Engineer: The target is a DUF892 family protein from Alphaproteobacteria, possibly just one domain of it.

Target sequence: MTDLEDRLERFETLTAECELITQLATDSTKREFYLKLAEQCRQLAVDLRQEIATKADATKTAATKAAA

Starting nanobody, numbered sequentially like the target: QVQLVESGGGSVQAGGSLRLSCAASGNTLRNYVVGWFRQAPGKEREGVAALIVRFSITYYADSVKGRFTVSLDNAKNTVYLQMNSLKPEDTALYYCAALRLEDAGLVDDPDGYDYWGQGTQVTVSA

Analyst: All structures and binding changes here are a model's predictions, not observations.

Engineer: Would a variant with phenylalanine 55 to threonine, arginine 100 to glutamate and glycine 105 to phenylalanine be preferred over the starting design?

Analyst: No, the start is predicted to bind far better. Its Phe55, in CDR2, rests against target Leu37, Gln40 and Leu44. In CDR3, Arg100 lies near the like-charged target Arg10, and Gly105's backbone hydrogen-bonds to target Tyr34. The variant cannot be placed reliably, so any benefit from easing that repulsion is hidden.

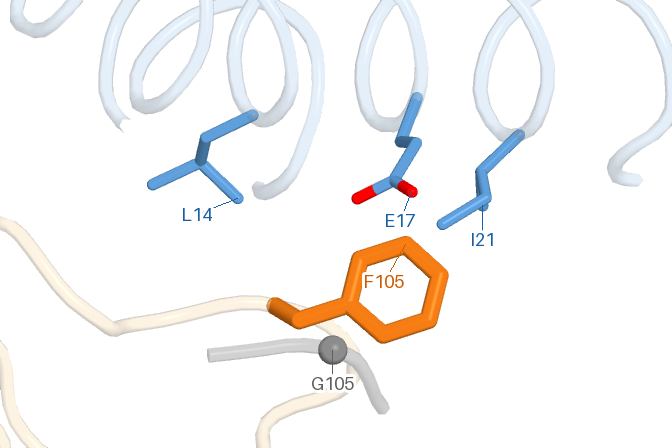
Glycine 105 to phenylalanine near target Leu14, Glu17 and Ile21, with the old side chain gray, the new one orange and target residues blue. Only one of the repeated predictions is pictured each time, with dashes for its possible hydrogen bonds; some don't hold up in repeat predictions, and the text doesn't count them.

Engineer: Does combining phenylalanine 55 to lysine with aspartate 103 to glutamate sacrifice predicted binding strength?

Analyst: Yes, predicted strength falls sharply, and the binding position is uncertain. Asp103 in CDR3 only grazes target Arg10, so I suspect the charged lysine, which replaces a ring lying against two target leucines. The pair isn't separated, though.

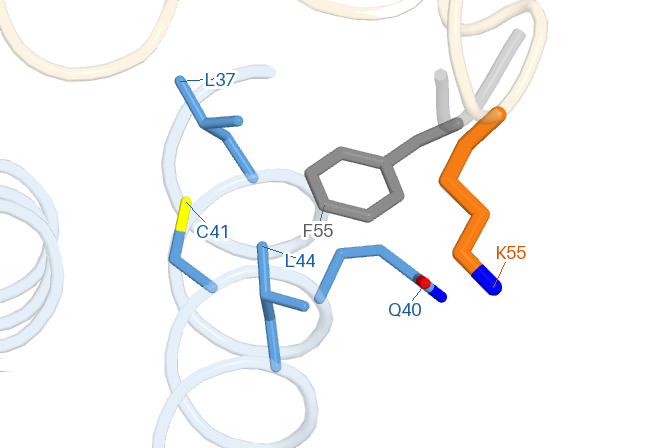
Phenylalanine 55 to lysine, overlaid on the earlier pose, with target Leu37, Gln40, Cys41 and Leu44.

Engineer: How does isoleucine 57 to proline affect recognition of the target?

Analyst: Predicted recognition suffers. Ile57 in CDR2 lies against target Phe33 and Lys36, while the proline variant finds no dependable placement. Proline offers less reach and constrains the backbone, either of which could matter.

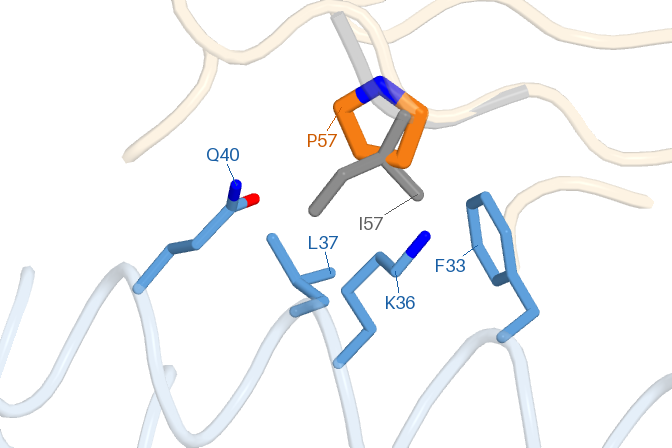
Isoleucine 57 to proline beside target Phe33, Lys36, Leu37 and Gln40.

Engineer: Up, down, or flat: expected binding after isoleucine 57 to tryptophan with aspartate 108 to glutamate?

Analyst: Down, by prediction, with no trustworthy pose. Besides Ile57's packing, this puts at risk the salt bridge from CDR3's Asp108 to target Lys30. Tryptophan adds bulk and glutamate adds length, so either could disturb the fit.

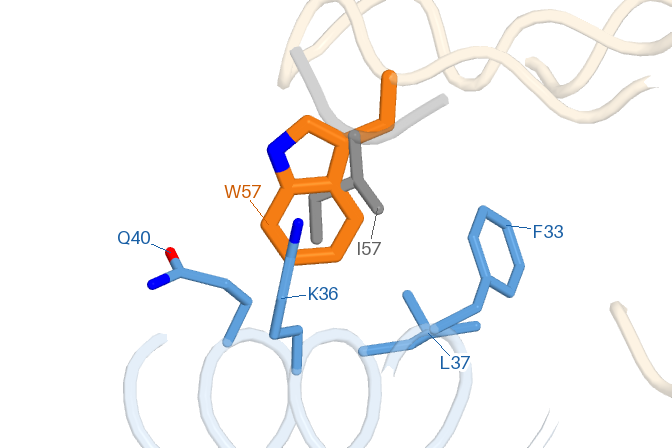
Isoleucine 57 to tryptophan beside target Phe33, Lys36, Leu37 and Gln40.

Engineer: Compare the threonine 58 to isoleucine variant with the running best: which is predicted to bind more tightly?

Analyst: The variant is predicted to, and it becomes the running best. The contacts don't explain why. Both side chains at this CDR2 position only brush target Phe33, and binder Gly105 even loses its hydrogen bond to target Tyr34.

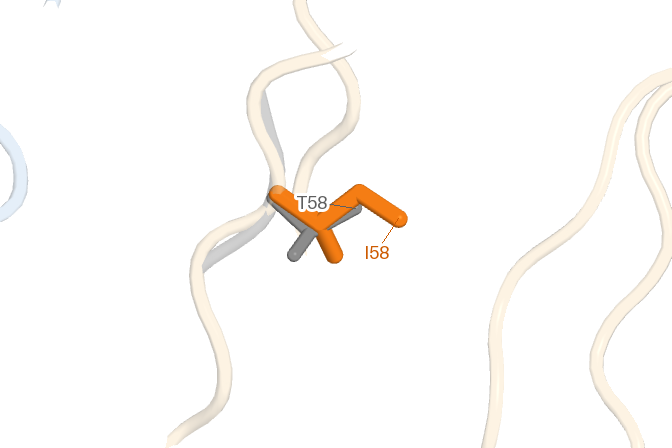
Threonine 58 to isoleucine, with no target residue near enough to draw.

Engineer: Would glutamate 102 to serine with aspartate 103 to arginine be preferred over the running best?

Analyst: No, the running best is expected to bind far better. Its Glu102 in CDR3 leans on target Arg10 and Phe11, and Asp103 now forms a salt bridge with Arg10. The variant's placement is unresolved, but removing two acids and adding a positive charge beside that arginine is plausibly repulsive.

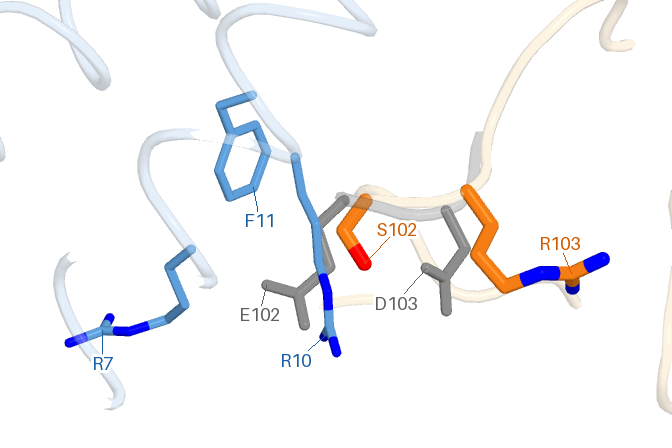
Glutamate 102 to serine and aspartate 103 to arginine near target Arg7, Arg10 and Phe11.

Engineer: Do isoleucine 52 to phenylalanine, glutamate 102 to asparagine and valine 107 to phenylalanine sacrifice computed strength?

Analyst: Yes, heavily, in the model, and no convincing pose emerges. Ile52 in CDR2 contacts target Phe33 and Leu37. Val107 in CDR3 also meets Phe33, and its backbone hydrogen-bonds to target Tyr34. Two new rings may crowd that patch, while asparagine removes an acid beside target Arg10.

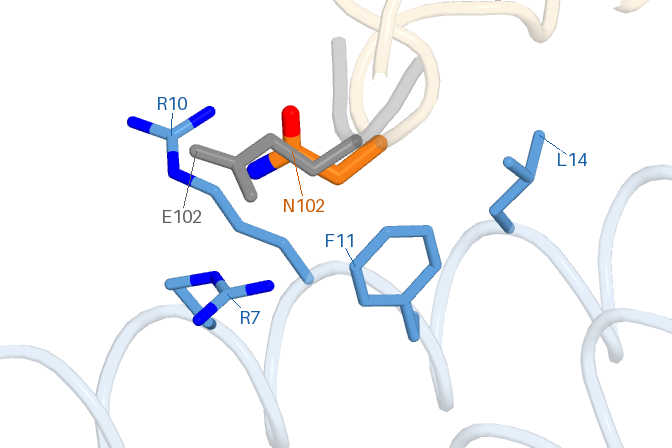
Glutamate 102 to asparagine, overlaid on the earlier pose, with target Arg7, Arg10, Phe11 and Leu14.

Engineer: Help me understand what isoleucine 58 to threonine, glutamate 102 to threonine and aspartate 103 to valine do to recognition.

Analyst: It suffers in the prediction. None of the new residues holds a lasting contact, so the packing and salt bridge at target Arg10 disappear. The binder shifts, parting its Tyr59, Ala104 and Leu106 from target Lys30, Leu14 and Ile21, respectively. Losing the acids and undoing Ile58 could both contribute.

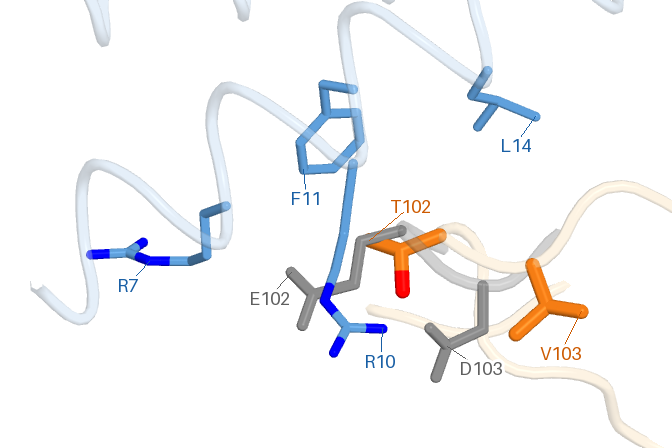
Glutamate 102 to threonine and aspartate 103 to valine near target Arg7, Arg10, Phe11 and Leu14.

Engineer: Up, down, or flat after asparagine 31 to aspartate with arginine 54 to methionine?

Analyst: Predicted binding goes up, and both replacements join the running best. Asn31 in CDR1 has no stable contact, whereas aspartate just reaches target Arg7. In CDR2, Arg54 packs against target Leu44, while methionine lightly touches Leu44 and Arg7. Both make the binder less positive near a target arginine, which may be what helps.

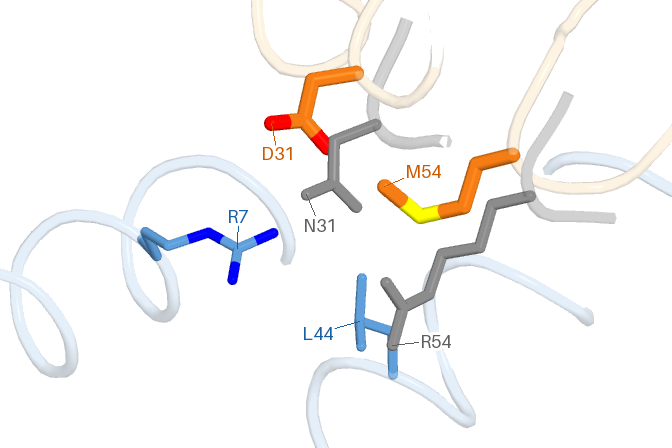
Arginine 54 to methionine and asparagine 31 to aspartate with target Arg7 and Leu44.

Engineer: Which is expected to bind more tightly, the running best or a variant with isoleucine 52 to alanine, aspartate 103 to glycine and glycine 105 to isoleucine?

Analyst: The running best, the model says. Ala52 keeps target Phe33 but no longer reaches Leu37, and Gly103 gives up the salt bridge to target Arg10. Ile105 adds packing on target Glu17 and keeps the backbone bond to Tyr34, which Gly105 has regained. Binder Ile57 picks up Leu37, but framework Lys65 loses its hydrogen bond to target Thr29, and Leu106 leaves target Ile21.

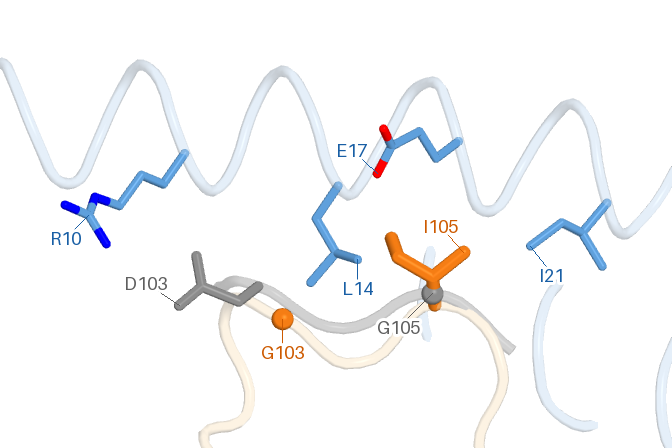
Glycine 105 to isoleucine and aspartate 103 to glycine near target Arg10, Leu14, Glu17 and Ile21.

Engineer: Would isoleucine 58 to threonine with leucine 99 to valine be preferred?

Analyst: No, the running best has the better predicted binding. Position 58 still skims target Phe33, and position 99 in CDR3 has no regular contact either way. The effect may be indirect: binder Ile57 gains target Leu37, but Glu102 loses target Phe11, and binder Arg30 nears the like-charged target Arg7.

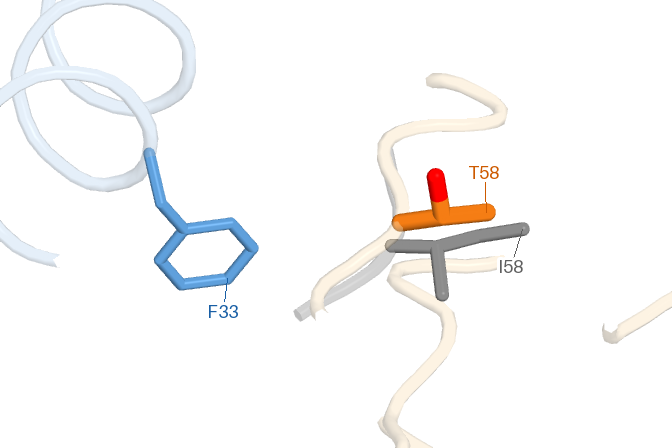
Isoleucine 58 to threonine with target Phe33.

Engineer: Does leucine 106 to serine sacrifice modelled strength?

Analyst: Yes, computed strength drops. Leu106 in CDR3 packs against target Ile21, whereas serine makes only glancing contact with Ile21 and Tyr34. A small polar group probably covers that hydrophobic surface poorly.

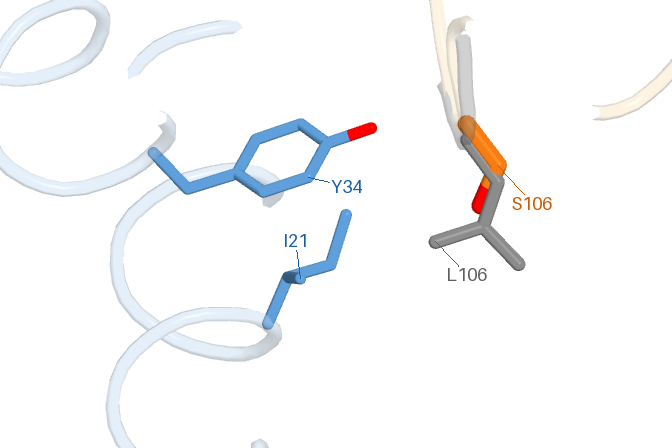
Leucine 106 to serine beside target Ile21 and Tyr34.

Engineer: What about recognition after tyrosine 59 to leucine?

Analyst: It looks essentially the same in the model, so tyrosine stays. Tyr59 in CDR2 covers target Thr29, Lys30 and Phe33. Leucine keeps the last two, and binder Ile57 gains target Leu37. An aromatic ring seems optional here.

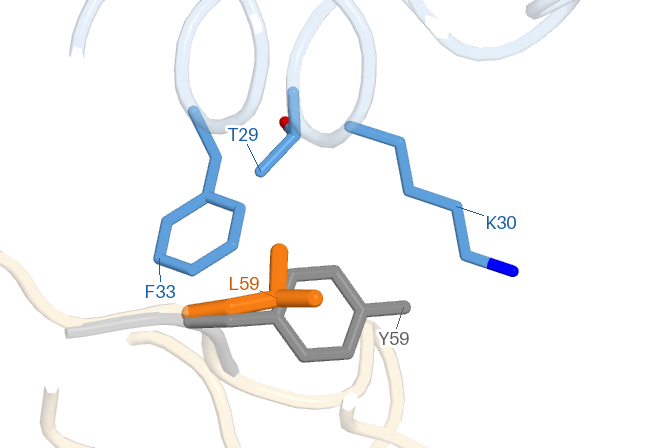
Tyrosine 59 to leucine against target Thr29, Lys30 and Phe33.

Engineer: Up, down, or flat after isoleucine 57 to tryptophan, glutamate 102 to tryptophan and glycine 105 to phenylalanine?

Analyst: Far down, by prediction, with no credible docked arrangement. Three large rings arrive where the binder already meets target Phe33 and Lys36, Arg10 and Phe11, and Tyr34. Crowding is plausible, though no single ring can be blamed.

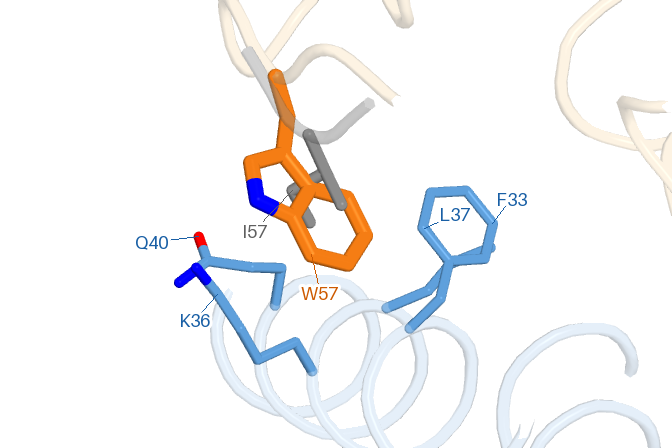
Isoleucine 57 to tryptophan near target Phe33, Lys36, Leu37 and Gln40.

Engineer: Compare the running best with aspartate 103 to glycine, alanine 104 to leucine and glycine 105 to isoleucine: which is predicted to bind more tightly?

Analyst: The variant, as modelled, and it becomes the running best. Ala104 only brushes target Leu14 and Glu17, whereas leucine packs against Glu17 and Ile21. Ile105 covers Leu14 and keeps the backbone bond to target Tyr34. Gly103 surrenders the salt bridge to target Arg10, but binder Asp31 takes it over, adding packing and a backbone hydrogen bond. Meanwhile, binder Leu101 and Glu102 leave target Phe11, and Leu106 leaves Ile21.

Gly103 and Ile105 also appear in the earlier variant with Ala52, so keeping Ile52, adding Leu104, or both seem to make the difference.

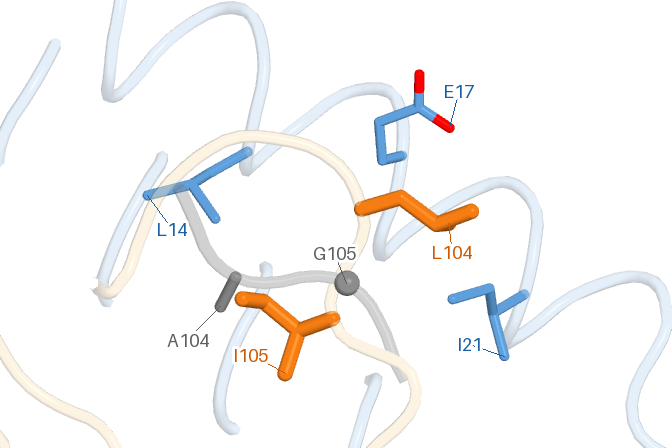
Glycine 105 to isoleucine and alanine 104 to leucine against target Leu14, Glu17 and Ile21.

Engineer: Would glycine 103 to glutamate be preferred over the running best?

Analyst: No, the glycine version is predicted to bind better. Gly103 sits lightly against target Thr13, Leu14 and Glu17, while glutamate finds no persistent partner. Binder Leu101 regains target Phe11, but Asp31 loses its hold on target Arg10. Glycine's smallness or flexibility may suit this reshaped loop.

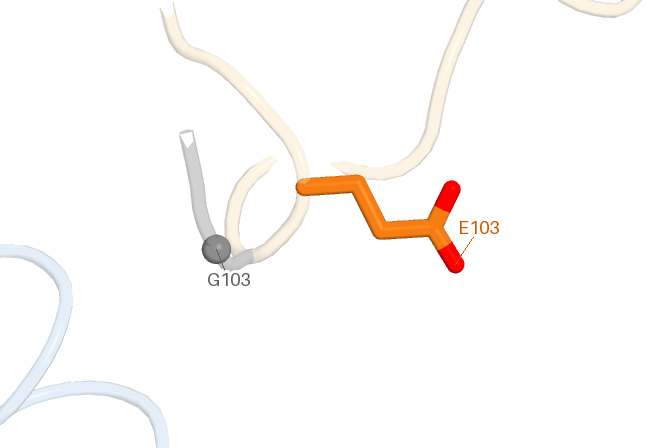
Glycine 103 to glutamate, with the old binder overlaid on the new pose and no target residue near enough to draw.

Engineer: Does isoleucine 105 to methionine with aspartate 108 to glutamate sacrifice expected strength?

Analyst: Yes, predicted strength declines. Methionine loses the packing on target Leu14 and the backbone bond to Tyr34, only grazing Ile21, Tyr34 and Leu37. Glu108 keeps the salt bridge to target Lys30, packs against it and hydrogen-bonds to Tyr34. Binder Leu101 and Leu106 recover target Phe11 and Ile21, but Asp31 again releases target Arg10. The losses apparently outweigh the gains.

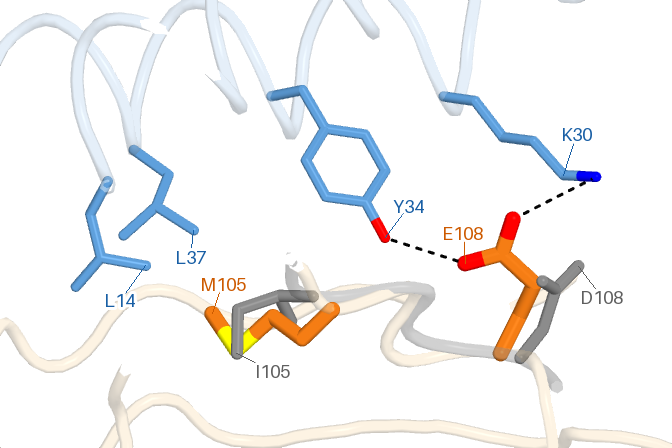
Isoleucine 105 to methionine and aspartate 108 to glutamate with target Leu14, Lys30, Tyr34 and Leu37.

Engineer: Which design is best overall?

Analyst: The one carrying Asp31, Met54, Ile58, Gly103, Leu104 and Ile105. It is predicted to bind far better than the start, with a confidently modelled interface.

Final sequence: QVQLVESGGGSVQAGGSLRLSCAASGNTLRDYVVGWFRQAPGKEREGVAALIVMFSIIYYADSVKGRFTVSLDNAKNTVYLQMNSLKPEDTALYYCAALRLEGLILVDDPDGYDYWGQGTQVTVSA

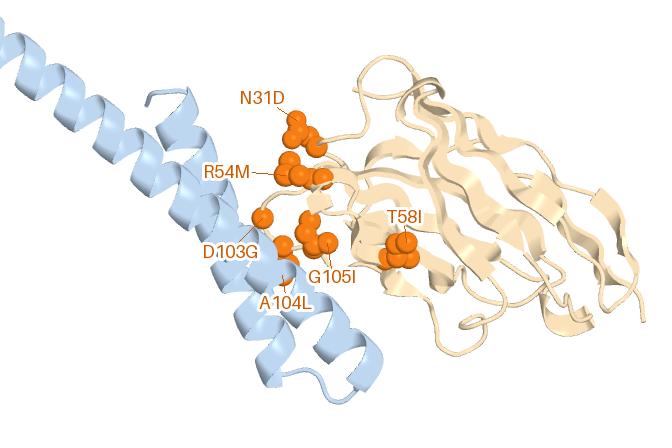
The final complex, target pale blue and binder pale orange, with side chains that differ from the start as orange spheres.

Engineer: What does this target want from a binder?

Analyst: The predictions favor hydrophobic cover across its helices. Binder Ile52, Ile57 and Val107 gather around target Phe33, joined by tyrosine or leucine at 59. Phe55 spans target Phe11, Leu37, Gln40, Cys41 and Leu44, with Met54 also on Phe11. Binder Leu101, Leu104 and Ile105 cover target Leu14, Glu17 and Ile21, and the backbone at 105 and 107 hydrogen-bonds to target Tyr34.

They also favor acids facing the target's positive residues: Asp31 and Glu102 at Arg10, and Asp108 at Lys30. Isoleucine at 58 and, in the final loop, glycine at 103 are preferred despite little direct contact.

They argue against proline at 57 and serine at 106. Less certainly, since these come in combinations, they disfavor polar or charged replacements for Phe55, extra positive charge near target Arg10, and bulky rings at 52, 57, 102, 105 or 107.